The surface that the binder covered was a largely helical, hydrophobic patch on a metal-dependent transcriptional regulator from Actinomycetota, with charged and polar side chains among its leucines and phenylalanines. The binder was a nanobody (VHH). Nothing here was measured experimentally: the structures and the effects on binding are computational predictions.

Target sequence: MEERMGAVKGSSPKTSKGTLGKDQFGEYLKHILRLEHVSSPVSTSALSESMKVAPSTVTDMLKRLAGKKLINYVPYHGITLTPEGEKLAVKAIRRHRIVERFLTDMLGFEWHEAHEEALLFENDISDEVERRLYSALNRPKVCPHGYPIPTKVEDVLVEEVTLYSLEPGEQAEVMSVKDDDPEMLRFMASLGIKPGVKVKVEVKDPFKGPMQTMVGKQKRTVGWHLANAVFVKKLR

Starting nanobody: QLQLVESGGGLVQAGGSLRLSCTASGSSDDMGWFRQGPGKEREFVAVILKVADFTYYVDSVKGRFTISRDNAKNTLYLQMNSLKSEDTAVYYCAAFKTGPEIERYWGKGTRVTVSS

Modelled complex:
């Protein structure tokens, strides 16, 4: 009787074949894609820092990814994604953002909780479960933080205009926010900053100084760090 | 409208167990449990989805709580083991109806009190 549970409990569904698996390939590929957009090729040290993982662990994983032909890895020269690696990176980002919408829309998690909670179990989801979640959520276009749910790399590499880049008198709509600092997300919510909100810069102090900003109908003082974590689309 | 009735709550000592039940007036594909502690907002506890019988639990209850259902009886269960004082809450059954918007149906709740 006990043996039956092991087969059902421990088996990975065949529908998860061709996914990123449980061994964190997807997590590495997501980080490599994002870093590659900033500076290519990606250094091993940059990846180690980004993932907060020891360099020896990173090197071991890079050898595995190269063996699977998901990256081009030359010691001392850096890392780039292969076309297949890029496709899997986009797929991993898509799953993450679908899972975030599941957490917020169905389970009632707050947007400052969604990113970290999704990381805890997204690698255990099969392609079939992901597809069914996406359909059940009515095929959302964006994650809770405003980023597109991608089907291709161009959907991930969107040009970003920060709130800080606005000049006094300019108006914009918040499109997305950085999602990796829960305390900052909680603070943004307290100011009324979220995707879809209209903002207008009234005063901007020099030298990374604070900004006096209308957020909807409320006057707010927005610091440099927060203003660079909020991405906007200018209005007329 | 779909009606949900919870039962099985009560007073229990820390370390003890309770089994909650939720009977639905009709079938629902996706169901779950939420709870509201004193002075807190309602929070997610566990969900069971029709797709692949996928289950998910909030981290604080993983390994202690088990969600299950009996589709023939339209009944959802929550087996709660190794109860802690922080599990004290009103527990709500939820059913989800998917469509253009996700609709949630709630029961009236059943109180669980865990004494130290």
């Amino acid at each position: 009787m006990e043996e039956r549970m092991g087969a059902v409990k421990g088996s990975s569904p065949k529908t998860s074949k061709g996914t990123l698996g449980k061994d964190q390939f997807g997590e590495y590929l997501k980080h490599i894609l994002r870093l590659e957009h900033v500076s290519s090729p990606v250094s091993t040290s940059a990846l180690s820092e980004s993932m907060k993982v020891a360099p020896s662990t990173v090197t071991d994983m890079l050898k595995r990814l190269a063996g699977k032909k998901l990256i081009n890895y030359v010691p001392y020269h850096g890392i780039t994604l292969t076309p297949e690696g890029e496709k899997l990176a986009v797929k991993a980002i898509r799953r993450h953002r679908i899972v975030e919408r599941f957490l917020t829309d169905m389970l009632g998690f707050e947007w400052h909780e969604a990113h970290e909670e999704a990381l805890l179990f997204e690698n255990d989801i099969s392609d079939e479960v992901e597809r069914r979640l996406y359909s059940a959520l009515n095929r959302p276009k964006v994650c809770p933080h405003g980023y597109p749910i991608p089907t291709k790399v161009e959907d991930v590499l969107v040009e970003e205009v920060t709130l800080y880049s606005l000049e006094p008198g300019e108006q914009a709509e918040v499109m997305s926010v950085k999602d990796d600092d829960p305390e900052m997300l909680r603070f943004m919510a307290s100011l009324g900053i979220k995707p879809g909100v209209k903002v207008k810069v009234e005063v901007k102090d020099p030298f990374k100084g604070p900004m006096q900003t209308m957020v909807g109908k409320q006057k707010r003082t927005v610091g440099w760090h927060l203003a660079n974590a909020v991405f906007v689309k200018k209005l007329r | 409208q779909l009606q949900l009735v919870e039962s099985g709550g009560g007073l229990v000592q820390a370390g003890g167990s309770l089994r909650l039940s939720c009977t639905a007036s009709g079938s629902s594909d996706d169901m779950g449990w939420f709870r509201q502690g004193p002075g807190k907002e309602r929070e997610f506890v566990a969900v069971i989805l029709k797709v692949a019988d996928f289950t998910y639990y909030v981290d604080s209850v993983k390994g202690r709580f088990t969600i299950s259902r009996d589709n023939a009886k339209n009944t959802l269960y929550l087996q709660m083991n190794s109860l802690k004082s922080e599990d004290t809450a009103v527990y709500y059954c939820a059913a989800f109806k998917t469509g253009p918007e996700i609709e949630r149906y709630w029961g009236k709740g059943t109180r669980v009190t865990v004494s130290s």

Residues are numbered sequentially along each chain, not by an antibody scheme. At the start, the binder's F34, F44, V47 and Y56 gathered around target L107, while binder F96 and I102 met target M106. Each round altered the incumbent, the best design so far, and changes were kept only if the variant scored above it.

Round 1 made the change F54L, at a binder phenylalanine that lay against target F121, I125 and V129. The predicted effect was negative. The variant could not be placed reliably on the target, so its contacts were unknown. Leucine is also hydrophobic, but it probably covered this patch less well than the broad aromatic ring.

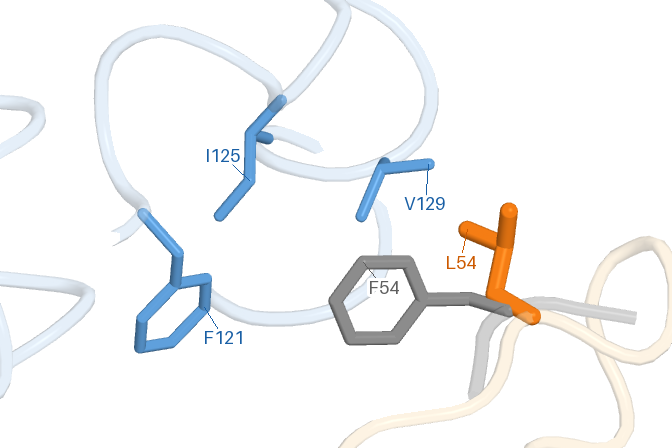
F54L laid onto the earlier pose beside target F121, I125 and V129, with the old side chain gray, the new one orange and target residues blue. Dashes in these pictures mark polar contacts in a single prediction; only those that persist from model to model count as bonds in the text.

In round 2, Y56H replaced a binder tyrosine that touched target L107 and F121 and hydrogen-bonded to E117. The variant scored about level with the incumbent. Histidine gave up L107 but kept the other two interactions, suggesting that a smaller polar ring could do much the same job.

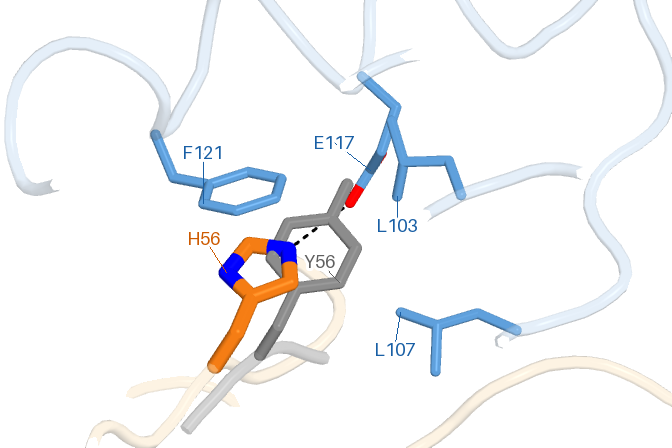
Y56H with target L103, L107, E117 and F121.

Round 3 tried E103Y, at a binder glutamate with no persistent target contact. This variant scored above the incumbent and took its place. The tyrosine found no lasting partner either, and although the pose shifted, the contacts did not explain the gain.

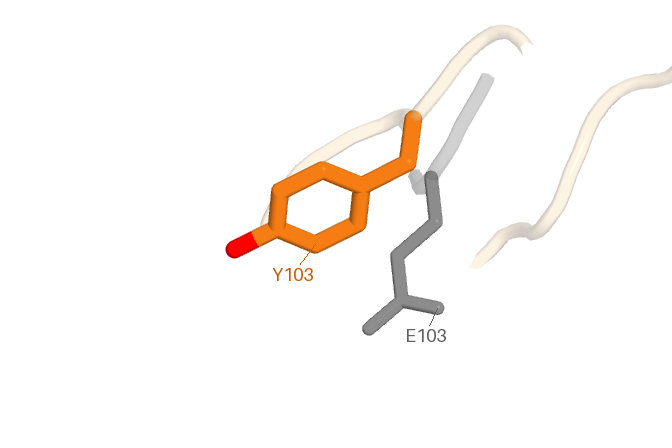
E103Y, with no target residue near enough to draw.

Round 4 paired L49D with V51L. In the incumbent, binder L49 rested on target F102, and binder V51 on target R132. The predicted effect was strongly negative, and no dependable pose emerged. Burying a carboxylate beside a phenylalanine is costly, which made L49D the natural suspect, but the longer leucine at 51 may also have fitted poorly.

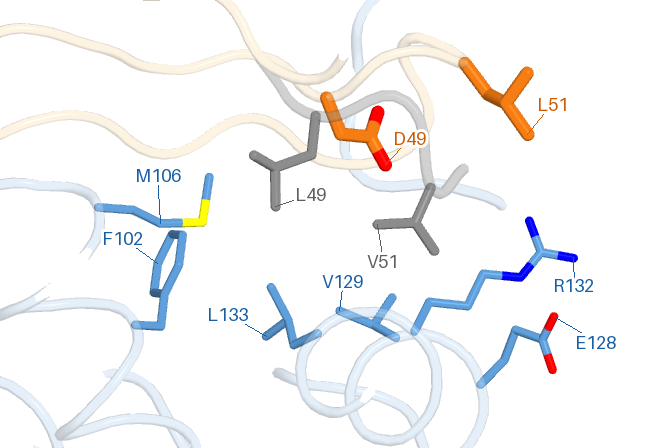
L49D and V51L laid onto the earlier pose, with target F102, M106, E128, V129, R132 and L133.

With Y56F, round 5 removed the hydroxyl from the binder tyrosine that bonded to target E117 and leaned on L107 and F121. The predicted effect was neutral. In a shifted pose, phenylalanine touched target L103, L107 and F121, and binder I102 picked up target L137. The added nonpolar contact may have offset the lost hydrogen bond.

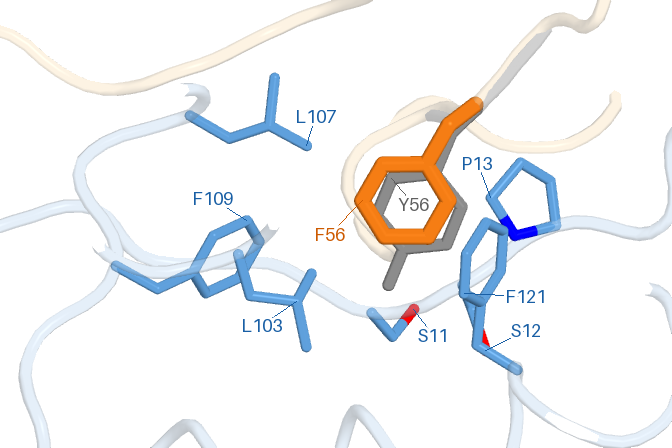
Y56F, with the old binder laid onto the new pose, among target residues including L103, L107, F109 and F121.

Round 6 introduced E101T, where the binder's glutamate had no regular partner on the target. The variant scored about the same as the incumbent. Threonine likewise stayed out of steady contact, while the pose moved and binder D30 lost its contact with target M106.

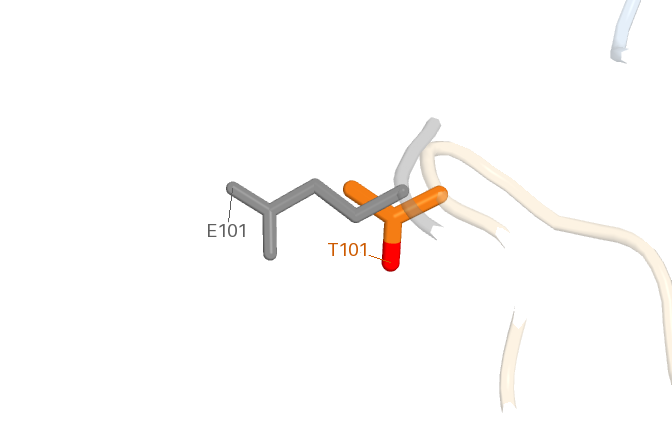
E101T, with no target residue within drawing range.

The change in round 7 was D53G, at a binder aspartate that only grazed target G6. It scored below the incumbent. Glycine made no consistent contact, and the pose shifted: binder L49 traded target F102 for L133, and binder I102 left target D105. Glycine frees the backbone, so it may have acted indirectly through the way the loop sat.

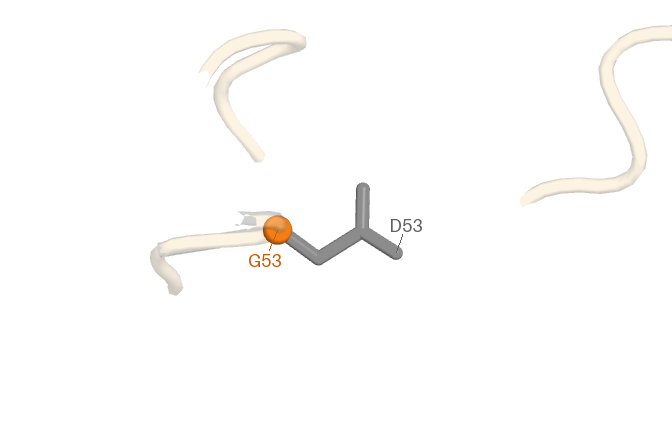
D53G, with the old binder laid onto the new pose and no target residue close enough to show.

Round 8 used V47A to shorten a binder valine that sat against target L107. The result fell far below the incumbent, with no reliable placement on the target. Losing just two methyl groups plausibly left a gap in the hydrophobic cluster around that leucine.

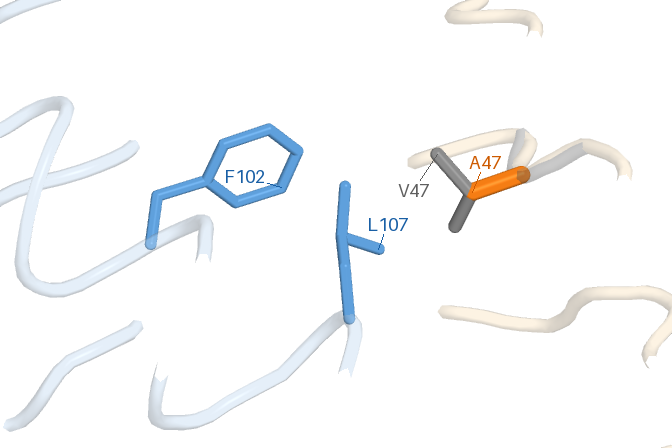
V47A laid onto the earlier pose, with target F102 and L107.

In round 9, A52G removed the methyl group of a binder alanine that lightly brushed target R132. The predicted effect was large and negative, and the pose became uncertain. So faint a contact hardly accounted for this. More likely, alanine helped restrain the loop carrying binder V51 and F54.

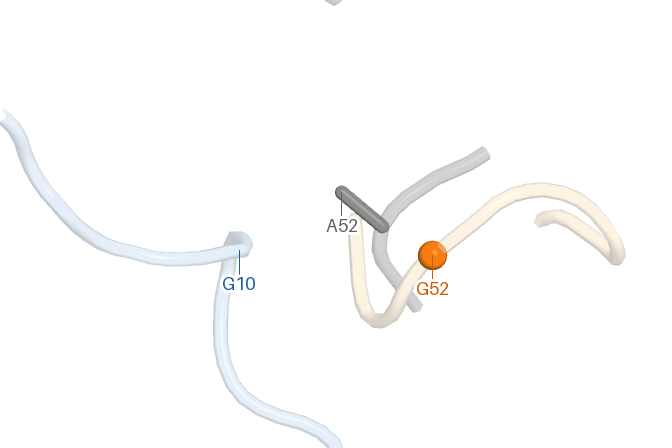
A52G laid onto the earlier pose, with target G10.

Round 10 combined F96G and R104I. Binder F96 had pressed on target M106, while binder R104 by then only skimmed target M106 and G108. The pair scored far below the incumbent and yielded no trustworthy pose. Removing the ring could have uncovered the methionine, but this round could not apportion the loss between the changes.

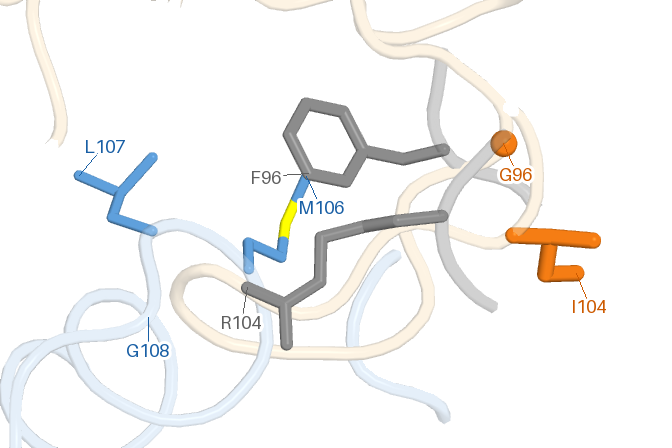
F96G and R104I laid onto the earlier pose, with target M106, L107 and G108.

D53S and P100T came together in round 11, at binder residues in marginal contact with target G6 and N138, respectively. Their predicted effect was strongly negative, and the complex could not be modelled with confidence. Proline restricts its backbone and aspartate often stabilizes turns, so altered loop shape was a possible cause, though neither change was tested alone.

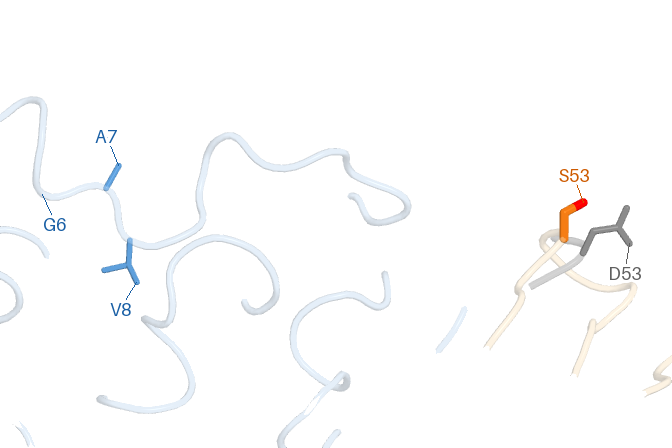
D53S with target G6, A7 and V8.

Round 12 made the single change F96V, at the binder ring that lay on target M106. This variant scored far below the incumbent and had no dependable pose. With binder R104 left intact, the loss belonged to position 96. Hydrophobic character alone apparently fell short, perhaps because valine lacked the reach and flat face that a ring offers to methionine.

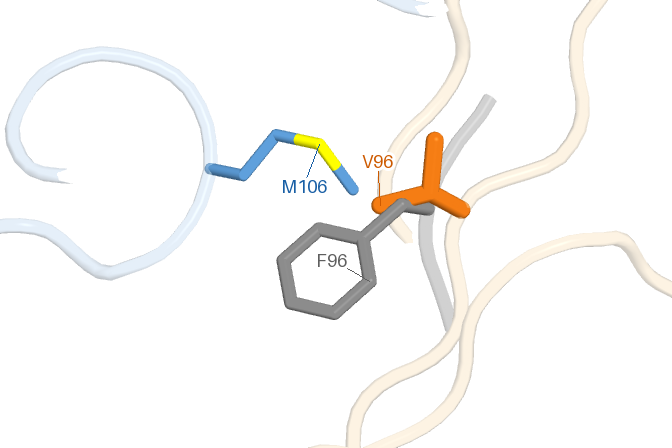
F96V laid onto the earlier pose, with target M106.

In round 13, D30F replaced a binder aspartate that also lay against target M106. The predicted effect was positive, and F30 joined Y103 in the incumbent. The new ring touched target F102, M106, L133 and A136, so the gain probably came from exchanging a charge for a nonpolar group on a nonpolar surface. The pose also shifted. Binder L49 moved from target F102 to R132, binder F54 reached F102, and binder P100 formed a backbone hydrogen bond to target N138, while binder I102 lost target D105 and M106.

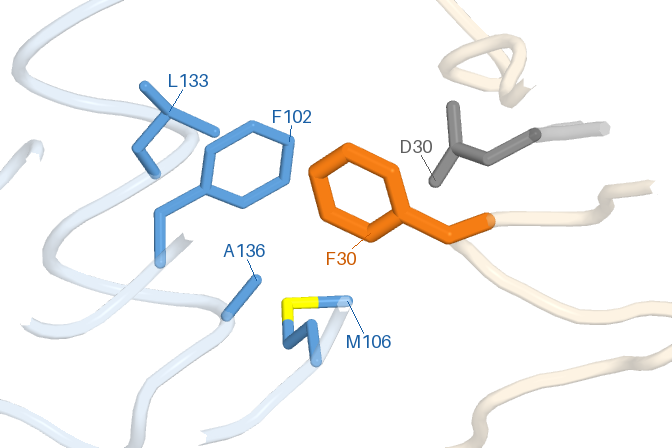
D30F with target F102, M106, L133 and A136.

Round 14 applied E101T to this new incumbent, in which the binder's glutamate just reached target N138. The predicted effect was again neutral. Threonine held no steady contact, and binder P100 lost its backbone bond to target N138, which suggested that neither that bond nor the glutamate was decisive.

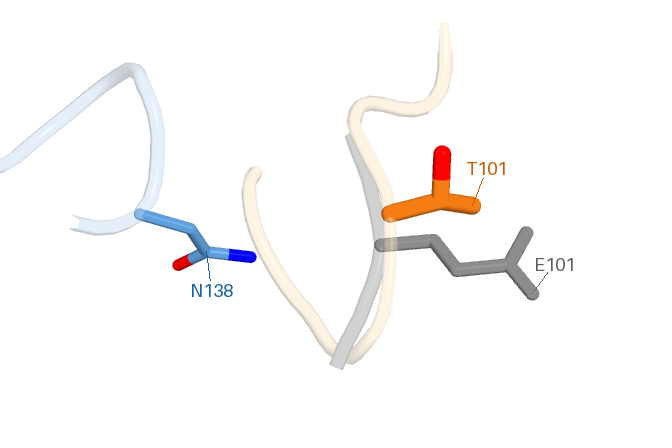
E101T with target N138.

Round 15 coupled F30V with D53G. Binder F30 had covered target F102, M106, L133 and A136, whereas binder D53 now had no stable contact. The variant scored above the incumbent, and both changes were carried forward. V30 touched only target M106, and G53 had no steady partner. Elsewhere, binder V47 gained target F102, binder L49 moved from target R132 to L133, and binder T98 hydrogen-bonded to the backbone of target A136. The smaller valine may have let these residues settle closer. Since D53G alone had scored below an earlier incumbent, either its effect depended on context or F30V outweighed it.

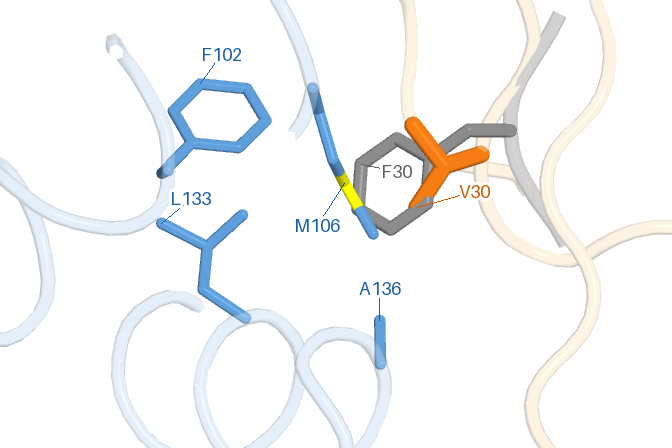
F30V with target F102, M106, L133 and A136.

Round 16 brought Y56E and P100L. Binder Y56 had been bonded to target E117 and in contact with F121, and binder P100 had its backbone bond to target N138. The predicted effect was negative. In a shifted pose, L100 kept the backbone bond, and E56 still touched target F121 but lost the bond to E117 and came close to target D124. Repulsion between like charges was a plausible cause, though the loss of proline may have contributed.

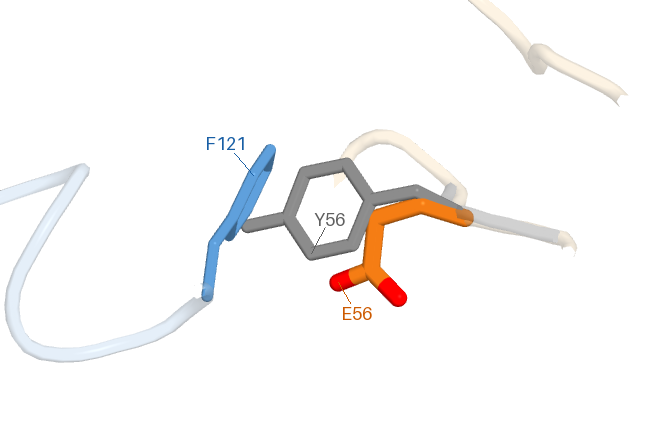
Y56E, with the old binder laid onto the new pose, beside target F121.

The best design overall was the incumbent from round 15. It differed from the start by D30V, D53G and E103Y, scored far above it, and had a confidently predicted interface.

Final nanobody: QLQLVESGGGLVQAGGSLRLSCTASGSSDVMGWFRQGPGKEREFVAVILKVAGFTYYVDSVKGRFTISRDNAKNTLYLQMNSLKSEDTAVYYCAAFKTGPEIYRYWGKGTRVTVSS

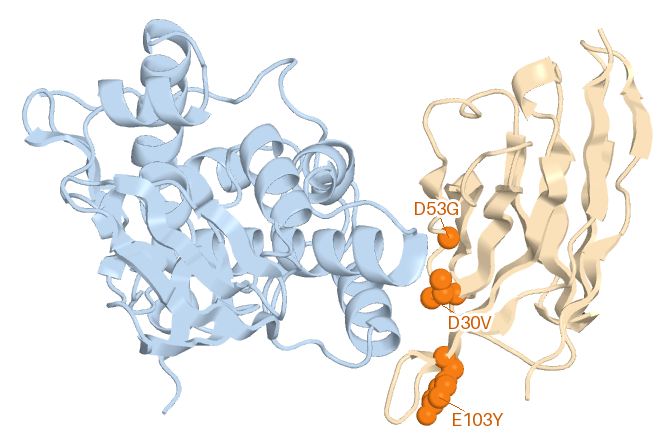
The whole final complex, with the target pale blue, the binder pale orange and the side chains that differ from the start as orange spheres.

Taken together, the predictions favored a binder that covered this target's hydrophobic patch with closely fitting nonpolar side chains. Binder F34, F44 and V47 surrounded target L107, binder F96 and V30 met target M106, and binder F54 spanned target F102, F121 and V129. Binder L49, V51 and I102 extended the cover to target L133, R132 and L137, respectively, although 102, like 34 and 44, was never varied. Aromatic rings were preferred at binder positions 54 and 96, valine over alanine at 47, and a nonpolar residue over aspartate at 30. At 56, tyrosine, histidine and phenylalanine all served, so a ring against target F121 seemed to matter more than the bond to E117. Hydrogen bonds from binder residues 98 to 100 and R104 to target A136, N138 and D105 completed the modelled interface, and tyrosine was favored at binder position 103 for no evident reason.

The predictions argued against shrinking binder residues 47, 54 or 96 and, less certainly because those changes came in pairs, against acidic side chains at 49 or 56 and against replacing P100. They also disfavored glycine at 52, where even a residue with little target contact could not be trimmed freely.